Designing a minibinder for a Planctomycetota N-acetyltransferase

The surface that the binder covers on this N-acetyltransferase from Planctomycetota is made mostly of strands, with a few adjoining loops, and it mixes aromatic side chains with charged ones. The binder, a helical protein of 91 residues, meets it mainly through helices 2 and 4. Every structure and binding effect described here is a computational prediction rather than a measurement.

Target sequence: MMNAMIPLHRDRDFTFRFAEDRMIPRFHLEGVETGRSIAVYRLNPETGGRLDLITTAVTGDGGWVTLAEPILVRAGEGFIAVPSEPGA

Starting binder: SLREEAREKMVKFFNEDDPDGLFKYQRSVLREIIREARRRGDRELAENRLNEAENIFEEIVREELPEEKRQDSLSIIDQIMFYALRELEEQ

Predicted structure:
Amino acid sequence: MMNAMIPLHRDRDFTFRFAEDRMIPRFHLEGVETGRSIAVYRLNPETGGRLDLITTAVTGDGGWVTLAEPILVRAGEGFIAVPSEPGA
Amino acid sequence: SLREEAREKMVKFFNEDDPDGLFKYQRSVLREIIREARRRGDRELAENRLNEAENIFEEIVREELPEEKRQDSLSIIDQIMFYALRELEEQ
Repeated sequence: MMNAMIPLHRDRDFTFRFAEDRMIPRFHLEGVETGRSIAVYRLNPETGGRLDLITTAVTGDGGWVTLAEPILVRAGEGFIAVPSEPGA
Repeated sequence: SLREEAREKMVKFFNEDDPDGLFKYQRSVLREIIREARRRGDRELAENRLNEAENIFEEIVREELPEEKRQDSLSIIDQIMFYALRELEEQ
């Protein structure tokens, strides 16, 4: 069976869901520039919405976000990464 | 073969501690699978070959890295598959 990370494409939100228990030390946000503030929320597996804020981070080179502490997920769990908008 | 090529490339990137290069290589493999399937008009072919590539990448990670170093690479493969499946849906 394909590792069923079901893609949930939403405007500006990056949804990650994992078919197996994972320790996630970093993730990639395609199209997001270096230095963007990122809010990371626990994914509600039933609704696809945001639960509690887990952490914040800042994008590095190439859209990479390296976490100070890995996010722990169990099978069926996930997180939502939300890039902030720069101040106008 | 994909397995032989992938092992050679992935081991190189593991030894160099180059996760960005590893990500780019694996992503390029999956994107070529999608491009070829689009040329043939065969979505099922893409899905089967993407799944095969994912299995090959995961097998190589488990064979070539000690257990304590596997989670980073496995999670990245999950993420690359997310992008590939999204790209496949876009037509």

Each round mutates the reference, meaning the best design so far. All mutations are in the binder.

1. E87, in helix 4, has no lasting contact with the target. Is predicted binding weaker or stronger with E87D? Stronger, and this design becomes the reference. D87 has no lasting contact either. Elsewhere, binder R62 gains a salt bridge to target E20, and binder F82 leaves target M5. The shorter acid may act indirectly, but the contacts do not show how.

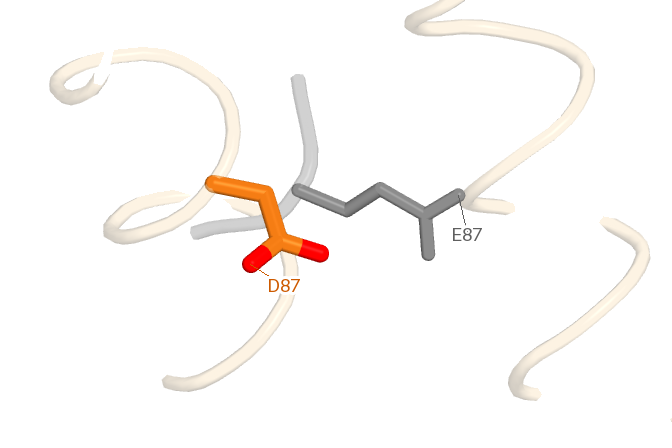
Close-up of E87D, with the old side chain gray and the new one orange; target residues, blue in other close-ups, are too distant to appear. Each close-up shows one of several predicted models, with close polar atoms joined by dashes; the discussion ignores those that don't recur across predictions.

2. D18 lies in a binder loop and has no regular partner on the target. What is the computed binding outcome of D18S? An improvement, so the mutation is kept. Serine finds no partner either, but neighboring P19 now rests against target W64, while the bridge from binder R62 to target E20 disappears. A small, neutral residue may help the start of helix 2 settle.

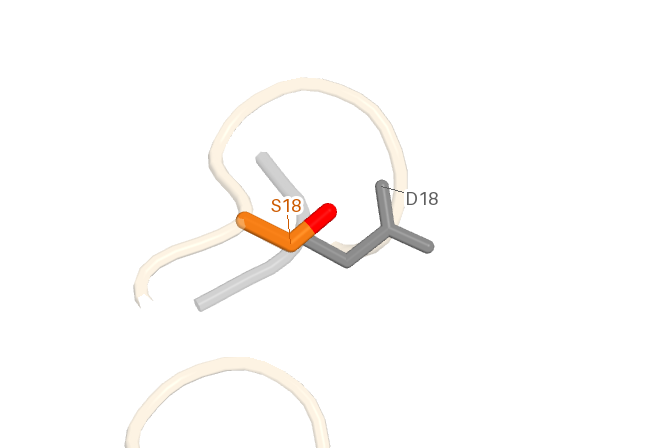
Close-up of D18S, with no target residue near enough to draw.

3. R86, in helix 4, touches target H9 in the starting design but has no steady partner in the current reference. Would R86L be a gain or a loss for predicted binding? A loss, and the reference stands. Leucine only grazes target L8, and binder P19 comes off target W64. The new hydrophobic side chain seems to find little to bury itself against.

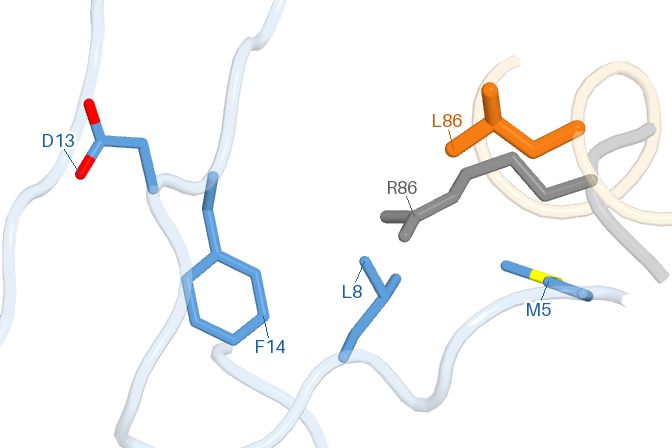
R86L with target M5, L8, D13 and F14.

4. In helix 4, D72 lies against target P25 and forms a salt bridge with target R26, while D78 lies against target F18 and pairs with target R22. Does combining D72N and D78K do anything to modelled binding? Yes, it weakens it greatly, and both are discarded. The binder can no longer be placed reliably. Removing two acids that face arginines, and adding a positive charge, is a plausible cause, though neither mutation is tested alone.

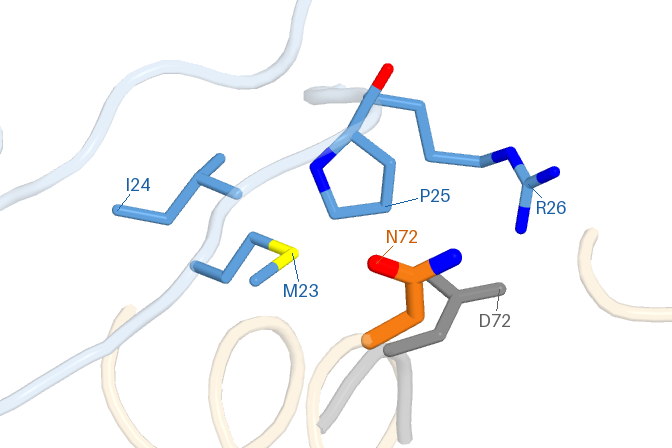
D72N, laid onto the earlier design's pose, with target M23, I24, P25 and R26.

5. S75, in helix 4, lightly brushes target F18 and the stretch from R22 to R26. Is any binding penalty predicted for S75N? Yes, a large one, so serine stays. No trustworthy arrangement of the complex emerges. With so much of the target close by, there is probably too little room for asparagine.

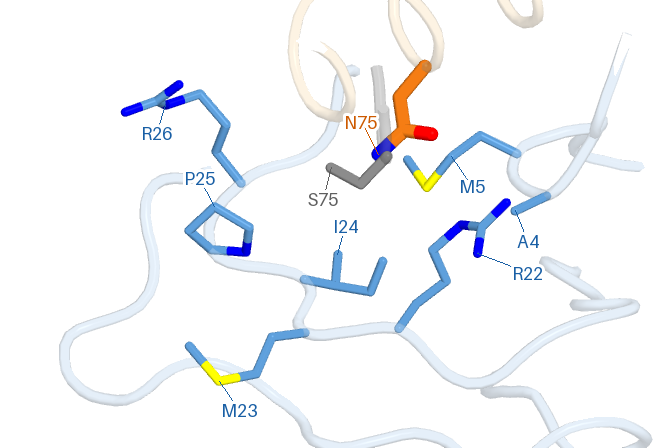
S75N with target A4, M5 and R22 through R26.

6. L74, in helix 4, leans on target R22. Suppose L74W is swapped in: would that be an upgrade for predicted binding? No, a downgrade, and leucine is retained. Tryptophan still lies against R22, but binder D20 loses its packing with target W64. The bulky ring adds no new partner and may nudge the binder out of position.

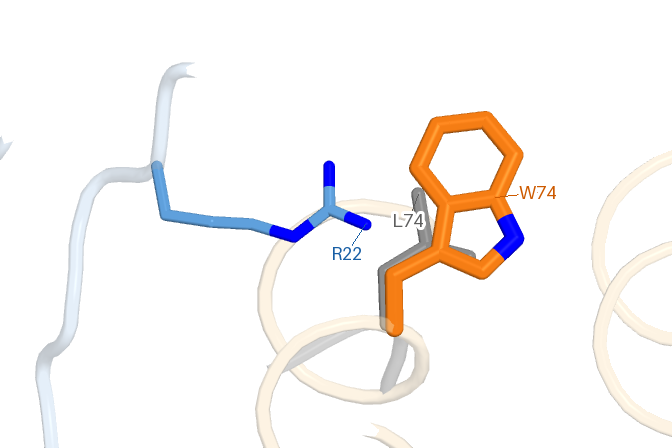
L74W beside target R22.

7. In helix 4, I76 sits against target W64, while R86 has no consistent contact. Is the binder with I76V and R86K expected to be weaker or stronger? Much weaker, and neither mutation is kept. Its position on the target becomes uncertain. Both changes are conservative, and the contacts neither explain so large a drop nor show which is responsible.

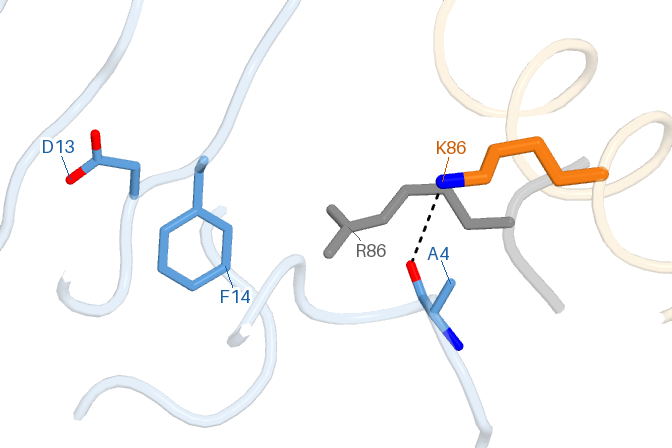
R86K with target A4, D13 and F14.

8. Y25, in helix 2, makes no sustained contact, while F82, in helix 4, rests on target F16 and R17. What is the predicted binding outcome of Y25F with F82H? No meaningful shift, so the reference is unchanged. F25 remains without a partner, and H82 keeps target F16 but loses R17. Histidine's flat ring may do much of phenylalanine's job, although the two mutations could also offset each other.

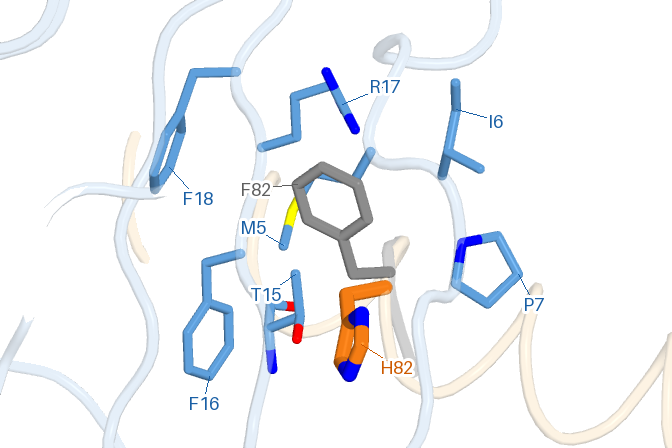
F82H with nearby target residues, including T15, F16, R17 and F18.

9. Binder D72 touches target P25 and pairs with target R26, while I80, also in helix 4, has no stable contact. Would D72E with I80A be a gain or a loss for computed binding? A gain, and both enter the reference. E72 keeps the old contacts and also packs against R26. A80 has no target partner, and binder P19 and I76 both come off target W64. Glutamate's longer reach may suit the arginine, but the credit cannot be assigned to either mutation.

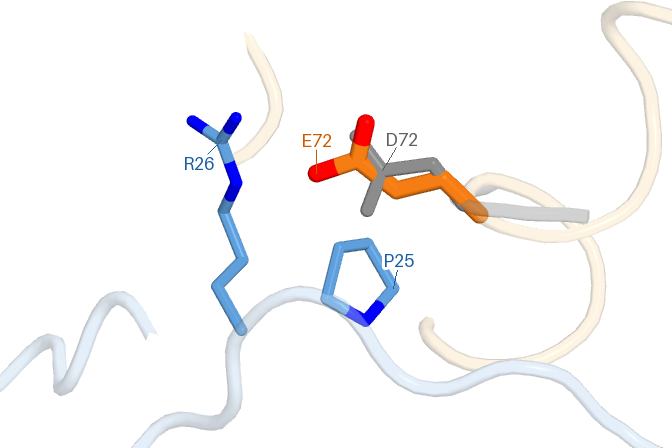
D72E with target P25 and R26.

10. In this new reference, binder R86 just skims target F14. Does R86L do anything to predicted binding here? Not really, it is neutral, and it is not adopted. Leucine makes no lasting contact, and binder R31 loses a salt bridge to target E30. The same mutation is unfavorable in round 3, so its effect seems to depend on the rest of the design.

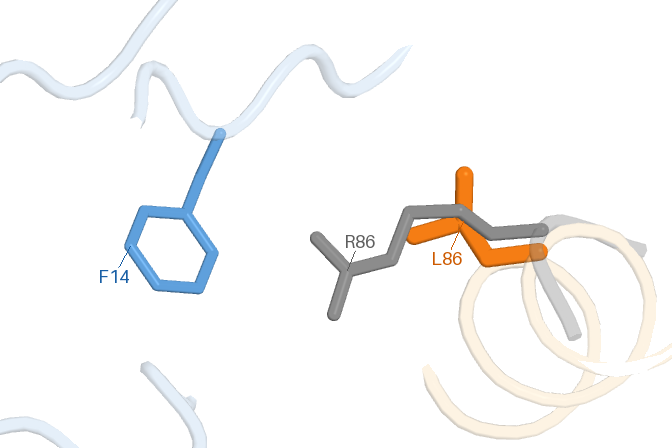
R86L beside target F14.

11. Y83, in helix 4, packs against target F14 and E30 and hydrogen-bonds to the backbone of target H28 and E30. Is there any modelled binding penalty from Y83I? Yes, a heavy one, and tyrosine stays. Isoleucine holds none of those contacts, and binder R27 and R31 both lose their salt bridges to target E30. A short, branched side chain presumably cannot replace either the ring's reach or the hydroxyl's bonds.

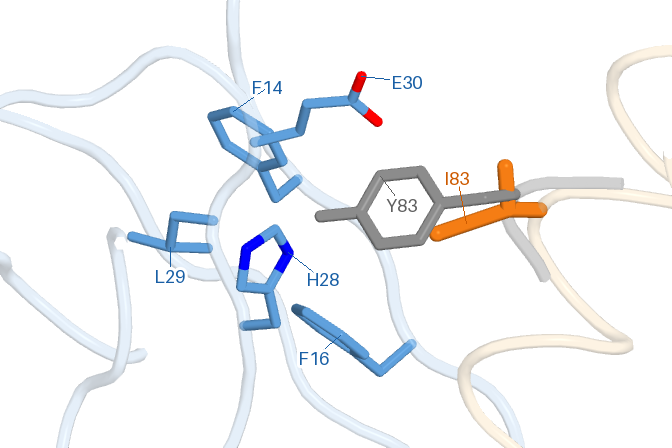
Y83I with target F14, F16, H28, L29 and E30.

12. Binder E72 lies along target P25 and R26, pairing with the arginine. Q79, in helix 4, contacts target F16 and F27 and hydrogen-bonds to the backbone of target R26 and H28. Would swapping in E72D and Q79D be an upgrade for expected binding? No, a severe downgrade, and both are dropped. The complex has no dependable pose. Earlier references tolerate aspartate at 72, so suspicion falls on Q79D, which replaces an amide with a shorter, charged group unable to donate hydrogen bonds.

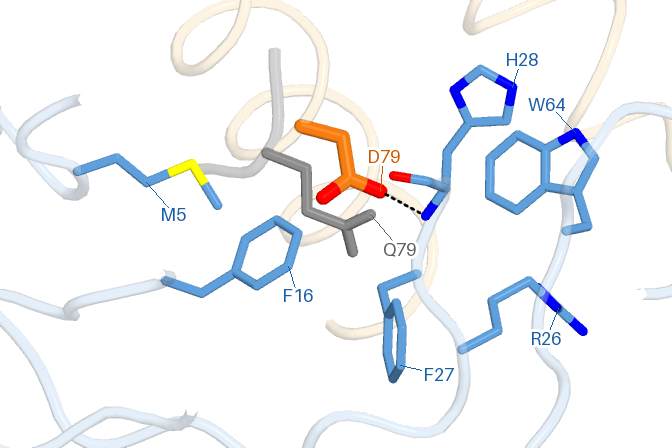
Q79D with target M5, F16, R26, F27, H28 and W64.

13. In helix 4, Q71 hydrogen-bonds to the backbone of target M23, and D78 touches target F18 and pairs with target R22. Is predicted binding weaker or stronger with Q71W and D78E? Far weaker, so the reference holds. Where the binder sits is now unclear. Tryptophan may disrupt the backbone bond, or glutamate may be too long despite keeping the charge; this round cannot separate the two.

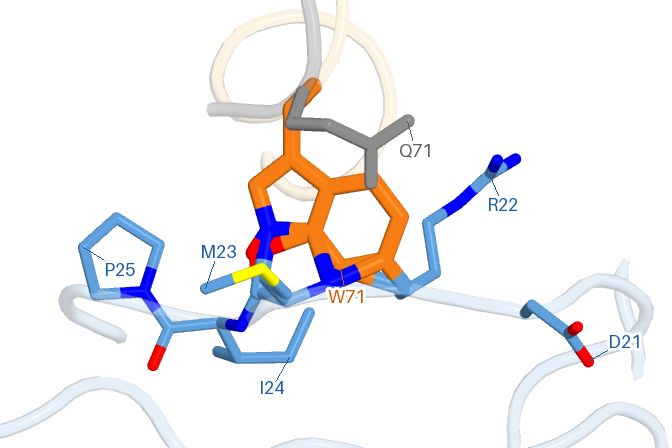
Q71W with target D21, R22, M23, I24 and P25.

14. R27, in helix 2, forms a salt bridge with target E30. What is the computed binding outcome of R27N? A large reduction, and arginine is retained. N27 has no steady hold on the target. Binder R86 now pairs with target E30 and binder Y83 gains contact with target H28, but these apparently do not compensate. Helix 2 probably needs arginine's length and positive charge here.

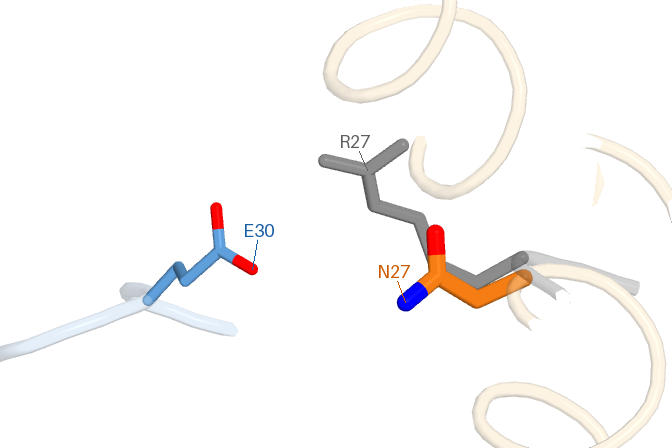
R27N beside target E30.

15. Binder Q71 bonds to the backbone of target M23, and binder R86 only brushes target F14. Would Q71D with R86Q be a gain or a loss for modelled binding? A large loss, and neither is carried forward. D71 touches M23 without the hydrogen bond, and Q86 has no regular partner. The missing bond is the likelier cause, since position 86 tolerates leucine in this reference, but neither mutation is isolated.

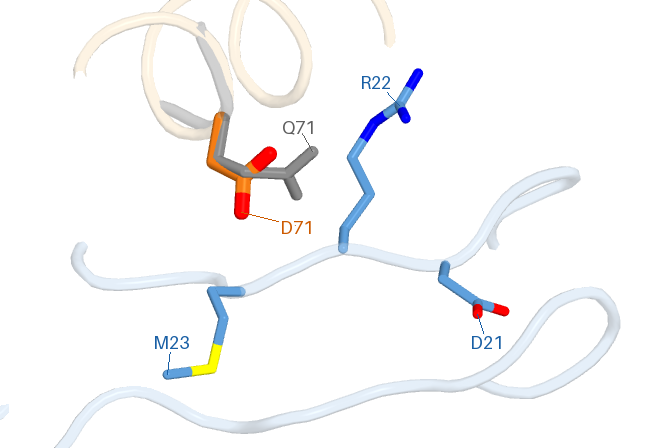
Q71D with target D21, R22 and M23.

16. Binder Q79 and Y83 together bond to the target backbone at R26, H28 and E30, and pack against target F14, F16, F27 and E30. Does combining Q79H and Y83K affect predicted binding at all? Yes, it weakens it sharply, and the reference stays. No convincing placement is found. Histidine and lysine probably cannot reproduce that bonding geometry, though their separate costs are unknown.

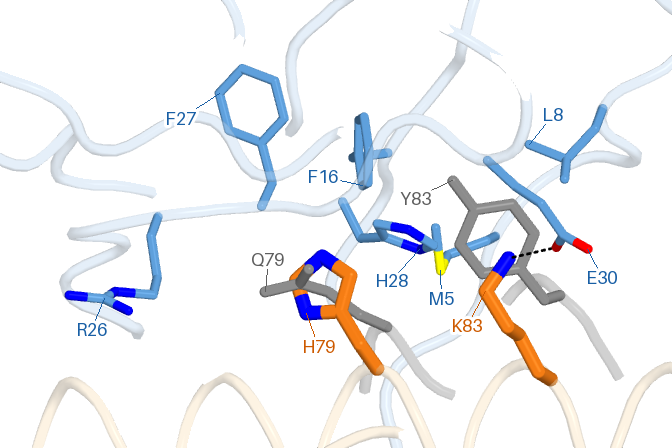
Q79H and Y83K with nearby target residues, including F16, R26, F27, H28 and E30.

The best design overall comes from round 9. It carries D18S, D72E, I80A and E87D, and is predicted to bind far better than the starting binder, with a confidently modelled interface.

Final binder: SLREEAREKMVKFFNEDSPDGLFKYQRSVLREIIREARRRGDRELAENRLNEAENIFEEIVREELPEEKRQESLSIIDQAMFYALRDLEEQ

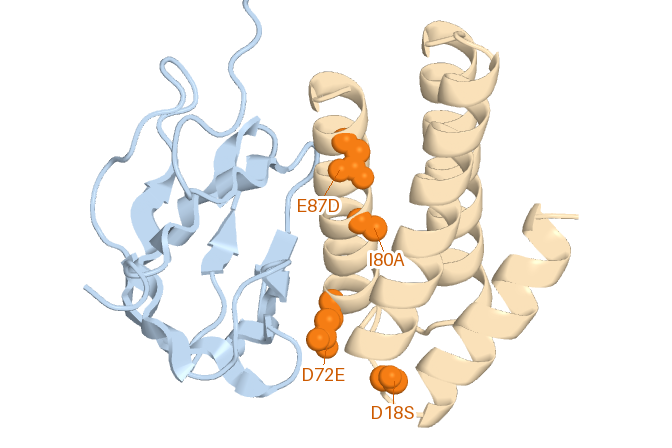
The whole final complex, with the target pale blue, the binder pale orange and side chains that differ from the start as orange spheres.

What does this target want from a binder? The predictions favor a helix that hydrogen-bonds to the backbone of the target's strands, using glutamines at binder positions 71 and 79 and tyrosine at 83. They also favor complementary charges: binder E72 against target R26, binder D78 against target R22, and binder R27, supported by R31, against target E30. Packing completes the modelled interface, with binder F23 on target H28 and W64, binder L74 on target R22, and a ring at binder position 82 on target F16. At the start of helix 2, P19 meets target R26 and D20 bonds to target W64.

The predictions argue against extra bulk at binder positions 74 and 75, and against replacing Y83 or R27. Evidence from paired mutations also discourages losing the two glutamines or the acids that face the arginines. Smaller side chains at positions without steady target contact, here 18, 80 and 87, feature in the predicted gains, so residues outside the interface deserve attention too.